A tryptophan on a β-strand, flanked by hydrophobic side chains and an arginine, marks a pocket in the target, an antibiotic biosynthesis monooxygenase domain protein. The binder is a nanobody that reaches this pocket with its CDR3 loop. Nothing here is measured: structures and binding effects alike are computational predictions.

The target sequence is: MIARVWHGATKPQHADAYESMLKPELLPGLSKIAGYKGSYFLRRDLGQEVEFITMIFWESLDALKAFAGPDYELSIIPEERRQYLSKHDEKAAHYEVVSQASPLAR

The starting nanobody is: EVQLLESGGGEVQPGGSLRLSCAASGFTVSDYYMSWYRQAPGKQREWVSTINPGGGTYYAESVKGRFTISRDNAKNTLYLQMSSLRAEDTAVYYCAKRRLLLSFPKRDNISWGQGTLVTVKP

In silico complex, binder last:
């Protein structure tokens, strides 16, 4: 399992709008994509800026490449999102998930 | 088959108003990111506005406060209400169906309509 991790930041006045825009992209937006395994969307208020982390999980690197193409590390941001961002990653970082645990059963 | 049919374009005086329509078939507009783009002669196509599946709306800074995107889910139709029109708003306006607003390099397939011409006379 691969985690794709991406960082962005907004000014405080844009943070709520950015959060509301991106939530539906992760779920349900990705739910029908082959190899998608879930995501976390994280927020940290730092006073003069608000940080966001997007963690998107993929079954394998091959599944990610099938969706994102061979240049899968690049970040190309739609204008709708870019207008809110004060800074962002130009490349996403990719990690092998070596351990996973959940205290809640369903 | 996916189809997007724009209408409502025409000639208008500066400060005037127009309402553009985009009749969609082959999909449900409320399931997708629906956008308006425009292209003036000799320029690149530029983003104007988007409505997301949940009904949230987004606007390019150049049109904010003057244009309103909306949809009628019962008629499967996207709208753009344009007011306070200016000469720089003269363009062919395109309806677009989009899947995602994520930052992947290969992120979506955009489906385009044929366009409707808006001319703001001097």
């Amino acid at each position: 399992m691969i985690a794709r991790v991406w960082h962005g930041a907004t000014k405080p006045q844009h943070a709520d709008a950015y959060e509301s825009m991106l939530k539906p992209e992760l779920l349900p937006g990705l739910s029908k994509i082959a190899g998608y395994k879930g995501s976390y969307f994280l927020r940290r208020d730092l006073g003069q800026e608000v940080e966001f982390i997007t963690m998107i999980f993929w079954e394998s690197l091959d599944a990610l490449k099938a969706f994102a193409g061979p240049d899968y590390e690049l970040s190309i941001i739609p204008e709708e999102r870019r207008q809110y961002l004060s800074k962002h990653d130009e490349k996403a970082a990719h990690y092998e998930v070596v351990s996973q645990a959940s205290p809640l059963a369903r | 088959e996916v189809q997007l049919l724009e209408s409502g374009g025409g000639e208008v005086q500066p400060g005037g108003s127009l309402r553009l329509s985009c009749a969609a078939s082959g999909f449900t507009v409320s399931d997708y990111y629906m956008s308006w783009y425009r292209q003036a002669p000799g320029k690149q196509r530029e983003w104007v506005s988007t409505i997301n599946p949940g009904g949230g709306t987004y606007y390019a800074e150049s049109v904010k406060g003057r244009f309103t995107i909306s949809r009628d889910n019962a008629k499967n139709t996207l709208y753009l209400q344009m007011s306070s029109l200016r000469a720089e708003d003269t363009a062919v306006y395109y309806c677009a169906k989009r899947r995602l607003l994520l930052s992947f390099p290969k992120r979506d397939n955009i489906s385009w309509g044929q366009g409707t011409l808006v001319t703001v006379k001097p």

Numbering is sequential along each chain and follows no antibody scheme. Each round makes substitutions in the baseline, the best binder so far.

What does L100V/F104Y do in CDR3? The pair is predicted to be harmless but no help, and is not kept. Y104 fills the same pocket as phenylalanine, among target R4, I56, W58, L64, F67 and A68, and adds a hydrogen bond to W58. The shorter V100 trades target G29 and F67 for L30, while binder S103 loses its backbone bond to target I76.

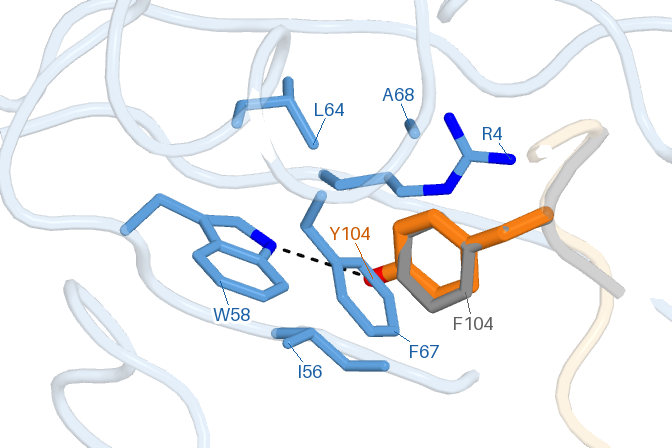
F104Y, with the old side chain gray, the new one orange, and target residues including R4, W58 and F67 blue. Throughout, dashed lines are the polar contacts of just the one model drawn; the text follows the consensus of the predictions, so the two can differ.

How does the same tyrosine fare in S103N/F104Y? Predicted affinity is higher, and this becomes the baseline. N103 keeps serine's backbone pairing with target I76, adds hydrogen bonds to S75 and, through the backbone, R4, and rests against W6 and R81. Y104 again bonds to target W58. The longer polar side chain at 103 plausibly contributes, though it is not tested alone.

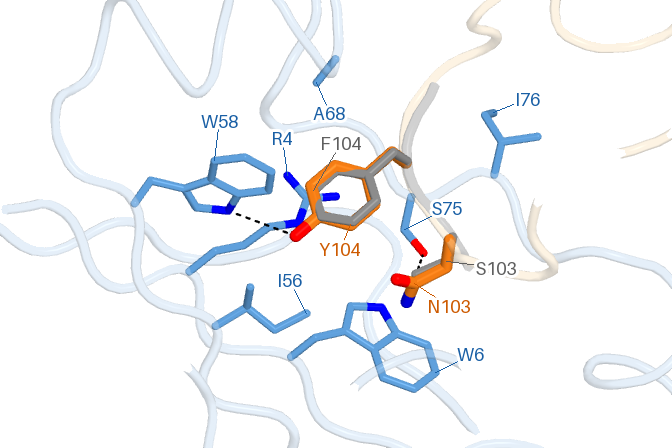
S103N/F104Y among target R4, W6, W58, S75 and I76.

What follows from R98E/L102F/N103I/K106M, all in CDR3? The design is far less likely to bind, by the model, and has no reliable placement. Binder R98 had formed a salt bridge with target E80, which glutamate would probably repel. Isoleucine also lacks the hydrogen-bonding side chain of N103, but the causes cannot be separated.

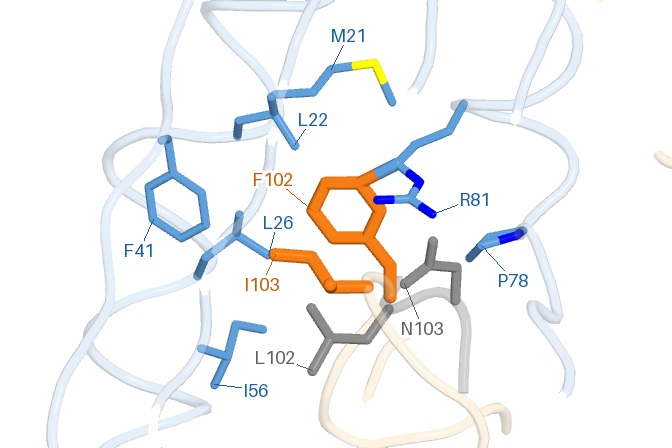
L102F/N103I with target M21, L22, L26, I56 and R81.

How does CDR3 respond to R98H/Y104L/P105W? These substitutions are predicted to be very harmful, leaving the complex uncertain. Mostly neutral histidine may forfeit the salt bridge to target E80, and leucine removes the pocket's aromatic ring. Tryptophan may fit poorly where the compact P105 lay against target A68, Y72 and L74.

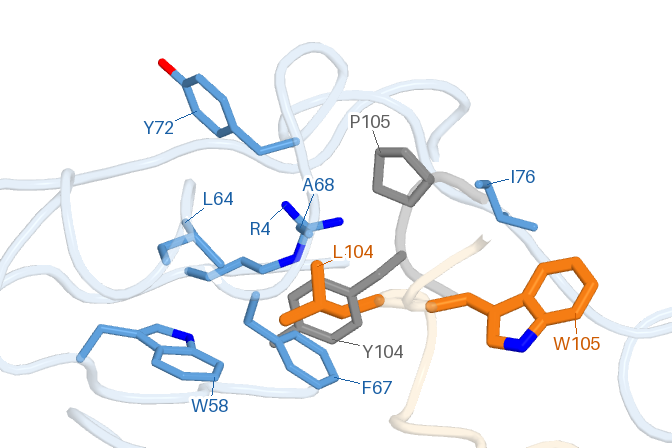
Y104L/P105W with target R4, W58, F67, A68 and Y72.

What about N103V/Y104W? This design is predicted to bind worse. V103 loses asparagine's hydrogen bonds and only grazes target R4 and I76. W104 retains just A68 of the target pocket, suggesting that its double ring is too large to enter. Binder L101 also loses contacts with target E25, P78 and E80.

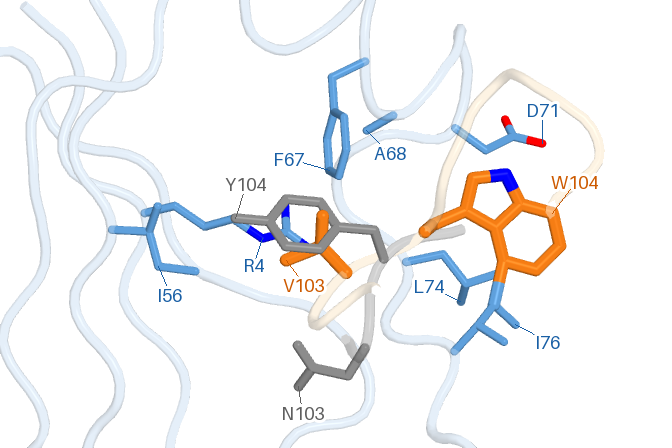
N103V/Y104W near target R4, F67, A68 and I76.

Does L100P/L101G/Y104L change the picture? Predicted affinity is lower. Binder L100 had leaned on target G29 and F67, and L101 on E25, P78 and E80, whereas proline and glycine hardly reach the surface. L104 loses target I56, W58 and L64. Reduced hydrophobic packing along the loop is a likely explanation.

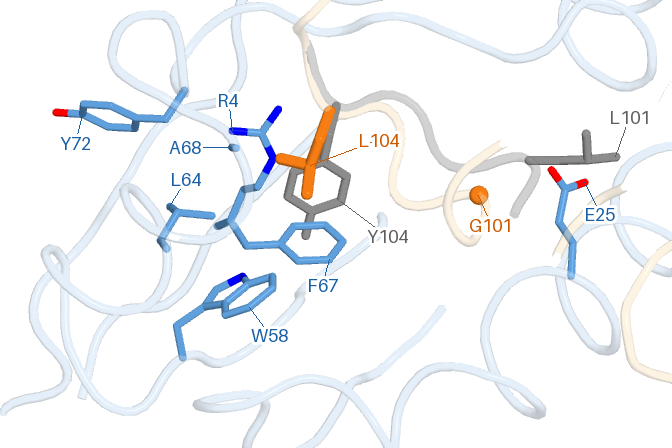
L101G/Y104L with target R4, E25, W58, F67 and A68.

What happens with T50A/P105L, in CDR2 and CDR3? The nanobody is predicted to bind far worse, with no dependable pose. Alanine lacks the hydroxyl that bonded binder T50 to target E80. Replacing proline may also loosen the loop beside the pocket, and either loss could matter.

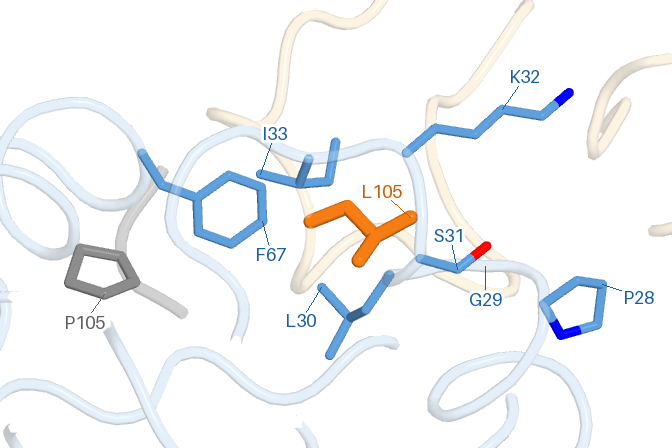
P105L laid onto the earlier design's pose, with target P28, G29, L30 and F67.

Where does Y58F/N103D/Y104F lead? Predicted affinity is about unchanged, so the baseline stays. D103 forms a salt bridge with target R4 and keeps the bonds to S75 and I76, while F104 still fills the pocket. In CDR2, binder F58 leaves target E80 and spreads from M21 to A17 and S20. Hydrogen bonds to target E80 pass from binder W47 and T50 to S35 and Y37, so gains may offset losses.

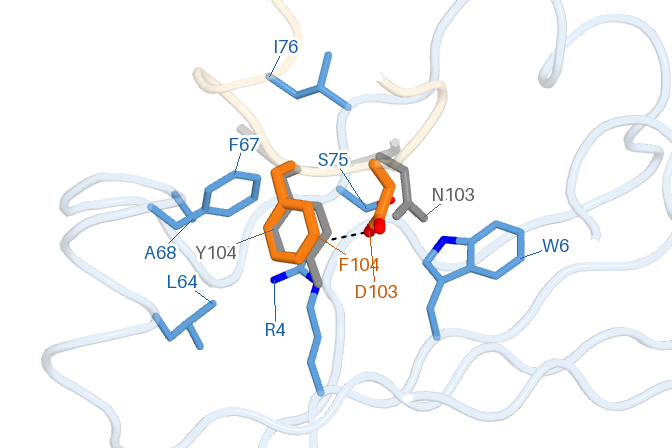
N103D/Y104F among target R4, W6, F67, S75 and I76.

And Y33N/Y58R/Y104F, which touches all three CDRs? It is predicted to be harmless, without a gain, and is set aside. N33 preserves tyrosine's hydrogen bond to target E25. Binder R58 gains a salt bridge to target E80 as binder R98 loses its own, perhaps an even exchange. F104 keeps its packing, again suggesting that the hydroxyl there is dispensable.

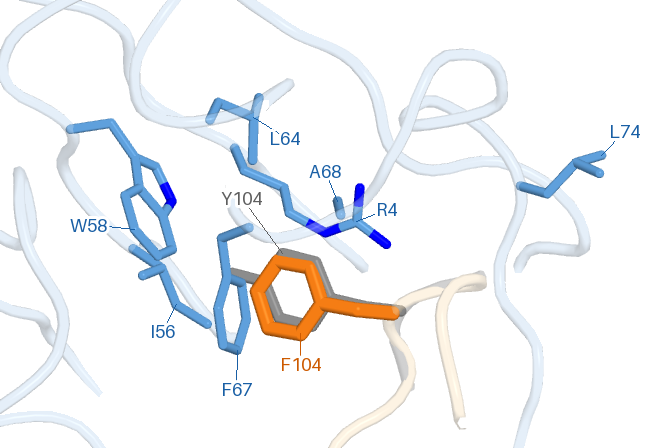
Y104F among target R4, I56, W58, L64 and F67.

What comes of L100F/L101I in CDR3? The design is about as likely to bind, by the model, and the baseline stands. F100 adds target I33 to leucine's contacts. I101 keeps the backbone bonds to target E25 and R81 while exchanging E80 for M21. Both positions appear to accept another sizeable hydrophobic side chain.

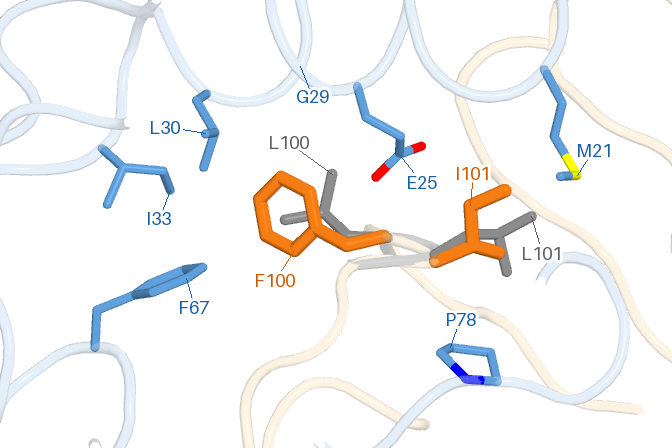
L100F/L101I with target M21, E25, G29, I33 and F67.

How does S35R/L101K/N103L/Y104Q compare? Predicted affinity is far lower, and no clear binding arrangement emerges. Binder S35, in CDR1, had only brushed target E80, and arginine needs much more room. In CDR3, charged or polar groups replace the packing side chains at 101 and 104, while leucine replaces a hydrogen-bonding one at 103. Any of these could mismatch the surface.

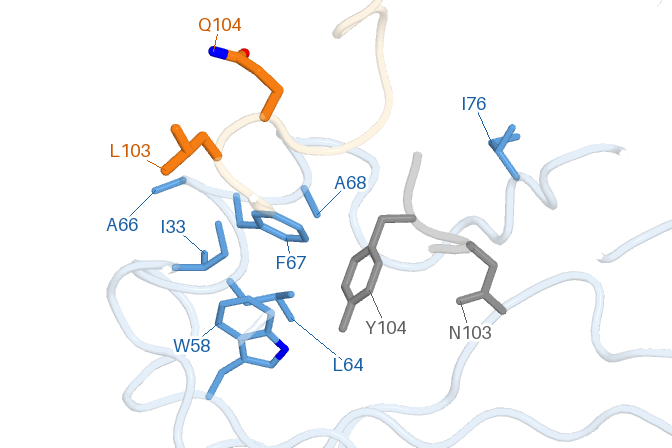
N103L/Y104Q laid onto the earlier design's pose, with target W58, L64, F67 and I76.

What if a CDR2 substitution joins an earlier trio, giving P53T/L100P/L101G/Y104L? The combination is predicted to be harmful. Position 53 makes no lasting contact before or after. P100 leaves the target, G101 retains only a backbone bond to target R81, and L104 reaches just part of the pocket. New bonds from binder Y37 and Y59 to target E79 and Q83 apparently do not compensate.

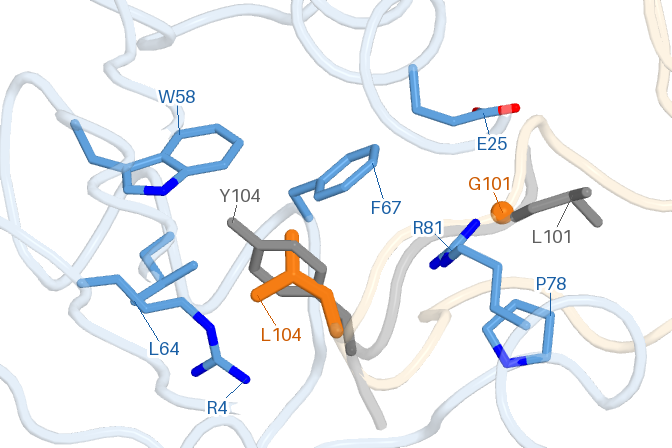
L101G/Y104L with target R4, E25, W58, F67 and R81.

What is the effect of P53T/L100F/Y104F/R107K? This design is predicted to bind better, and all four substitutions enter the baseline. F100 extends to target I33, F104 keeps the pocket without the bond to target W58, and binder L102 gains a backbone bond to target E25. Neither 53 nor 107 holds a steady contact. Since both phenylalanines also appear in neutral rounds, the contacts do not fully explain the gain.

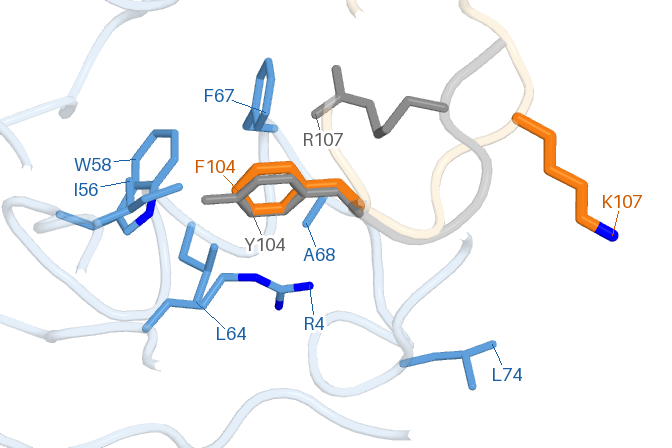
Y104F/R107K with target R4, I56, W58, F67 and L74.

How does this baseline take G54E/F100P/L101G? It becomes much less likely to bind, by the model. In CDR2, E54 newly meets target P24, but P100 gives up the packing against target G29, I33 and F67. G101 keeps only a backbone bond to target E25. Binder F104 is still present, so the pocket ring alone seems insufficient.

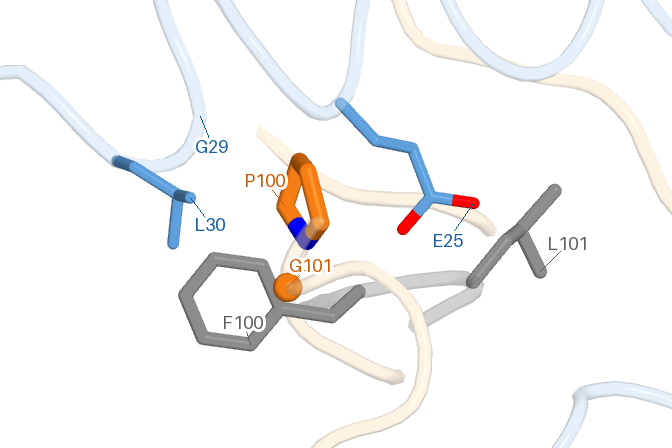
F100P/L101G near target E25, G29 and L30, with the old binder laid onto the new pose.

And F100P/L101G/F104L? This set is predicted to be very harmful. P100 has no stable contact, G101 merely skims the surface, and L104 is out of the pocket, just brushing target I76. Binder L102 and N103 lose bonds to target E25 and S75, suggesting that the whole loop is unsettled.

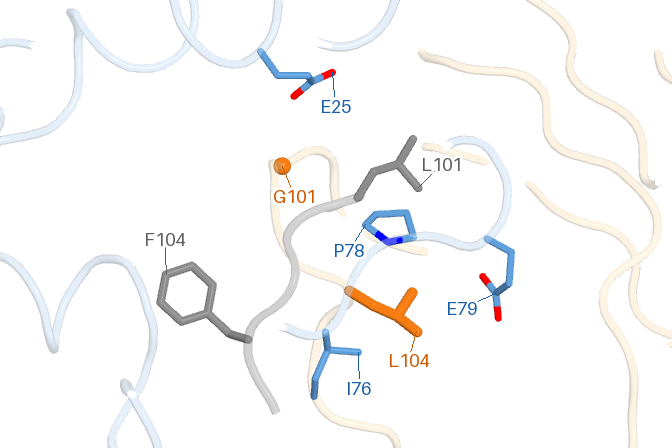
L101G/F104L near target E25, I76 and P78, with the old binder laid onto the new pose.

What does R98H/L102P/F104Y bring to CDR3? Predicted affinity is much lower, and the pose cannot be trusted. Tyrosine at 104 is tolerated in earlier rounds, so suspicion falls on its companions. Histidine probably weakens the pairing with target E80. Proline restricts the backbone and removes its NH where binder L102 had bonded to target E25 and nestled against L30 and F67.

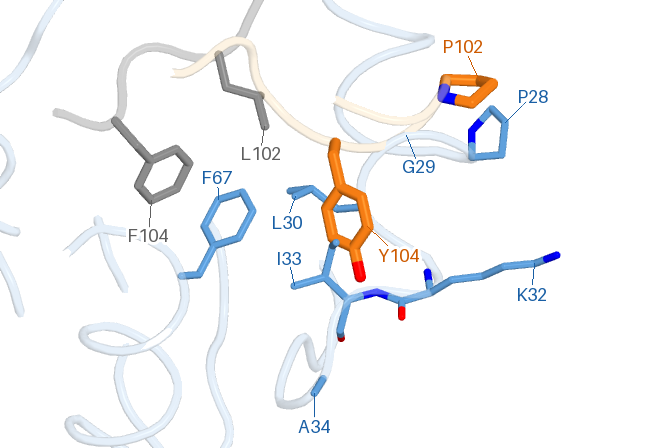
L102P/F104Y laid onto the earlier design's pose, with target G29, L30, I33 and F67.

How does T50H/N103H/K106Y turn out? The nanobody is predicted to bind worse. H50 touches target M21 and E80 without threonine's hydrogen bond, and Y106 shifts from target A68 to F67. H103 keeps its backbone bonds but loses the bond to target S75, while binder L101 lets go of target E25. The bulkier rings may displace the loop.

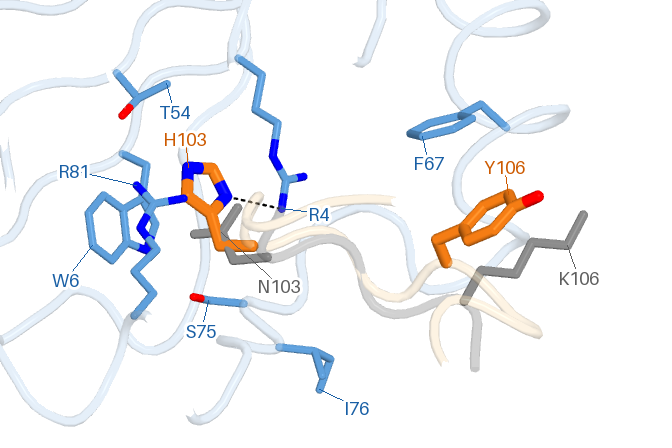
N103H/K106Y with target R4, W6, F67, S75 and R81.

What happens with Y33A/G54E/Y58F, in CDR1 and CDR2? Predicted affinity is far higher, and this becomes the baseline. A33 gives up tyrosine's bond to target E25, E54 meets target P24, and F58 lies against target A17, S20, M21 and Y84. Target E80 exchanges hydrogen bonds with binder W47 and T50 for one with S35. Less bulk at 33 may let the phenyl ring settle against the helices, but no substitution is isolated, and Y58F also occurs in a neutral round.

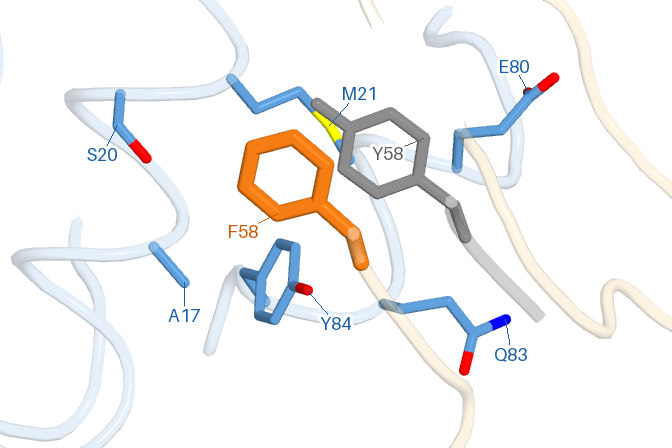
Y58F among target A17, S20, M21, E80 and Y84.

What does L102F/P105N/N109S do in CDR3? The design is predicted to bind far worse and is dropped. F102 keeps leucine's contacts with target E25, L26 and L30 and adds I56. N105 loses target Y72 but bonds to the backbone of D71, and S109 loses a faint touch on target P78. These contacts do not explain so large a fall, though crowding at 102 or lost rigidity at 105 might.

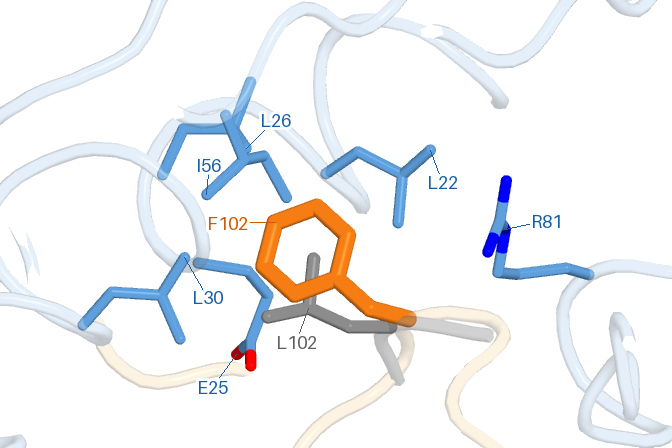
L102F among target L22, E25, L26, L30 and I56.

The best design overall carries Y33A/P53T/G54E/Y58F/L100F/S103N/R107K, with position 104 back at its original phenylalanine. It is predicted to bind far better than the starting nanobody, through a confidently modelled interface.

Its sequence is: EVQLLESGGGEVQPGGSLRLSCAASGFTVSDYAMSWYRQAPGKQREWVSTINTEGGTFYAESVKGRFTISRDNAKNTLYLQMSSLRAEDTAVYYCAKRRFLLNFPKKDNISWGQGTLVTVKP

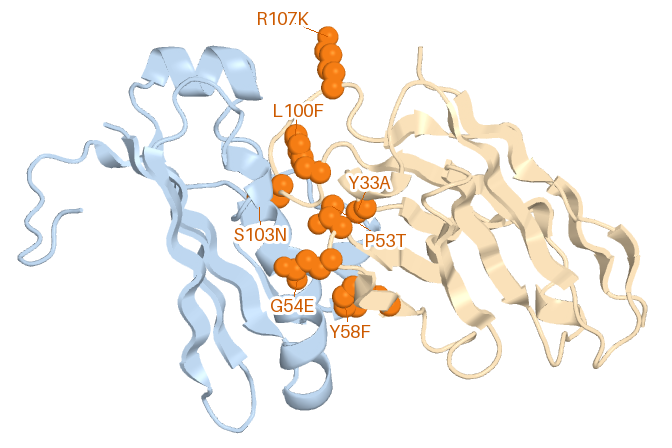
The final complex, with the target pale blue, the binder pale orange, and side chains that differ from the start as orange spheres.

For this target, the predictions favor a CDR3 with phenylalanine or tyrosine at 104, filling the pocket around target W58. Beside it, they favor asparagine or aspartate at 103, small polar residues that engage target R4 and S75 while the backbone pairs with I76. Hydrophobic support comes from leucine or phenylalanine at binder position 100, leucine or isoleucine at 101, leucine at 102 and proline at 105.

Beyond the pocket, the favored designs offer target E80 an arginine, usually binder R98, along with hydrogen-bond donors. The largest predicted gain comes from combining a small residue at binder position 33, glutamate at 54 and phenylalanine at 58.

The predictions disfavor proline at 100 paired with glycine at 101; leucine, glutamine or tryptophan at 104; hydrophobic residues or histidine at 103; and the tested replacements of binder T50, R98, L102 and P105. Because these substitutions all come in groups, each warning is firmer for the combination than for any single residue.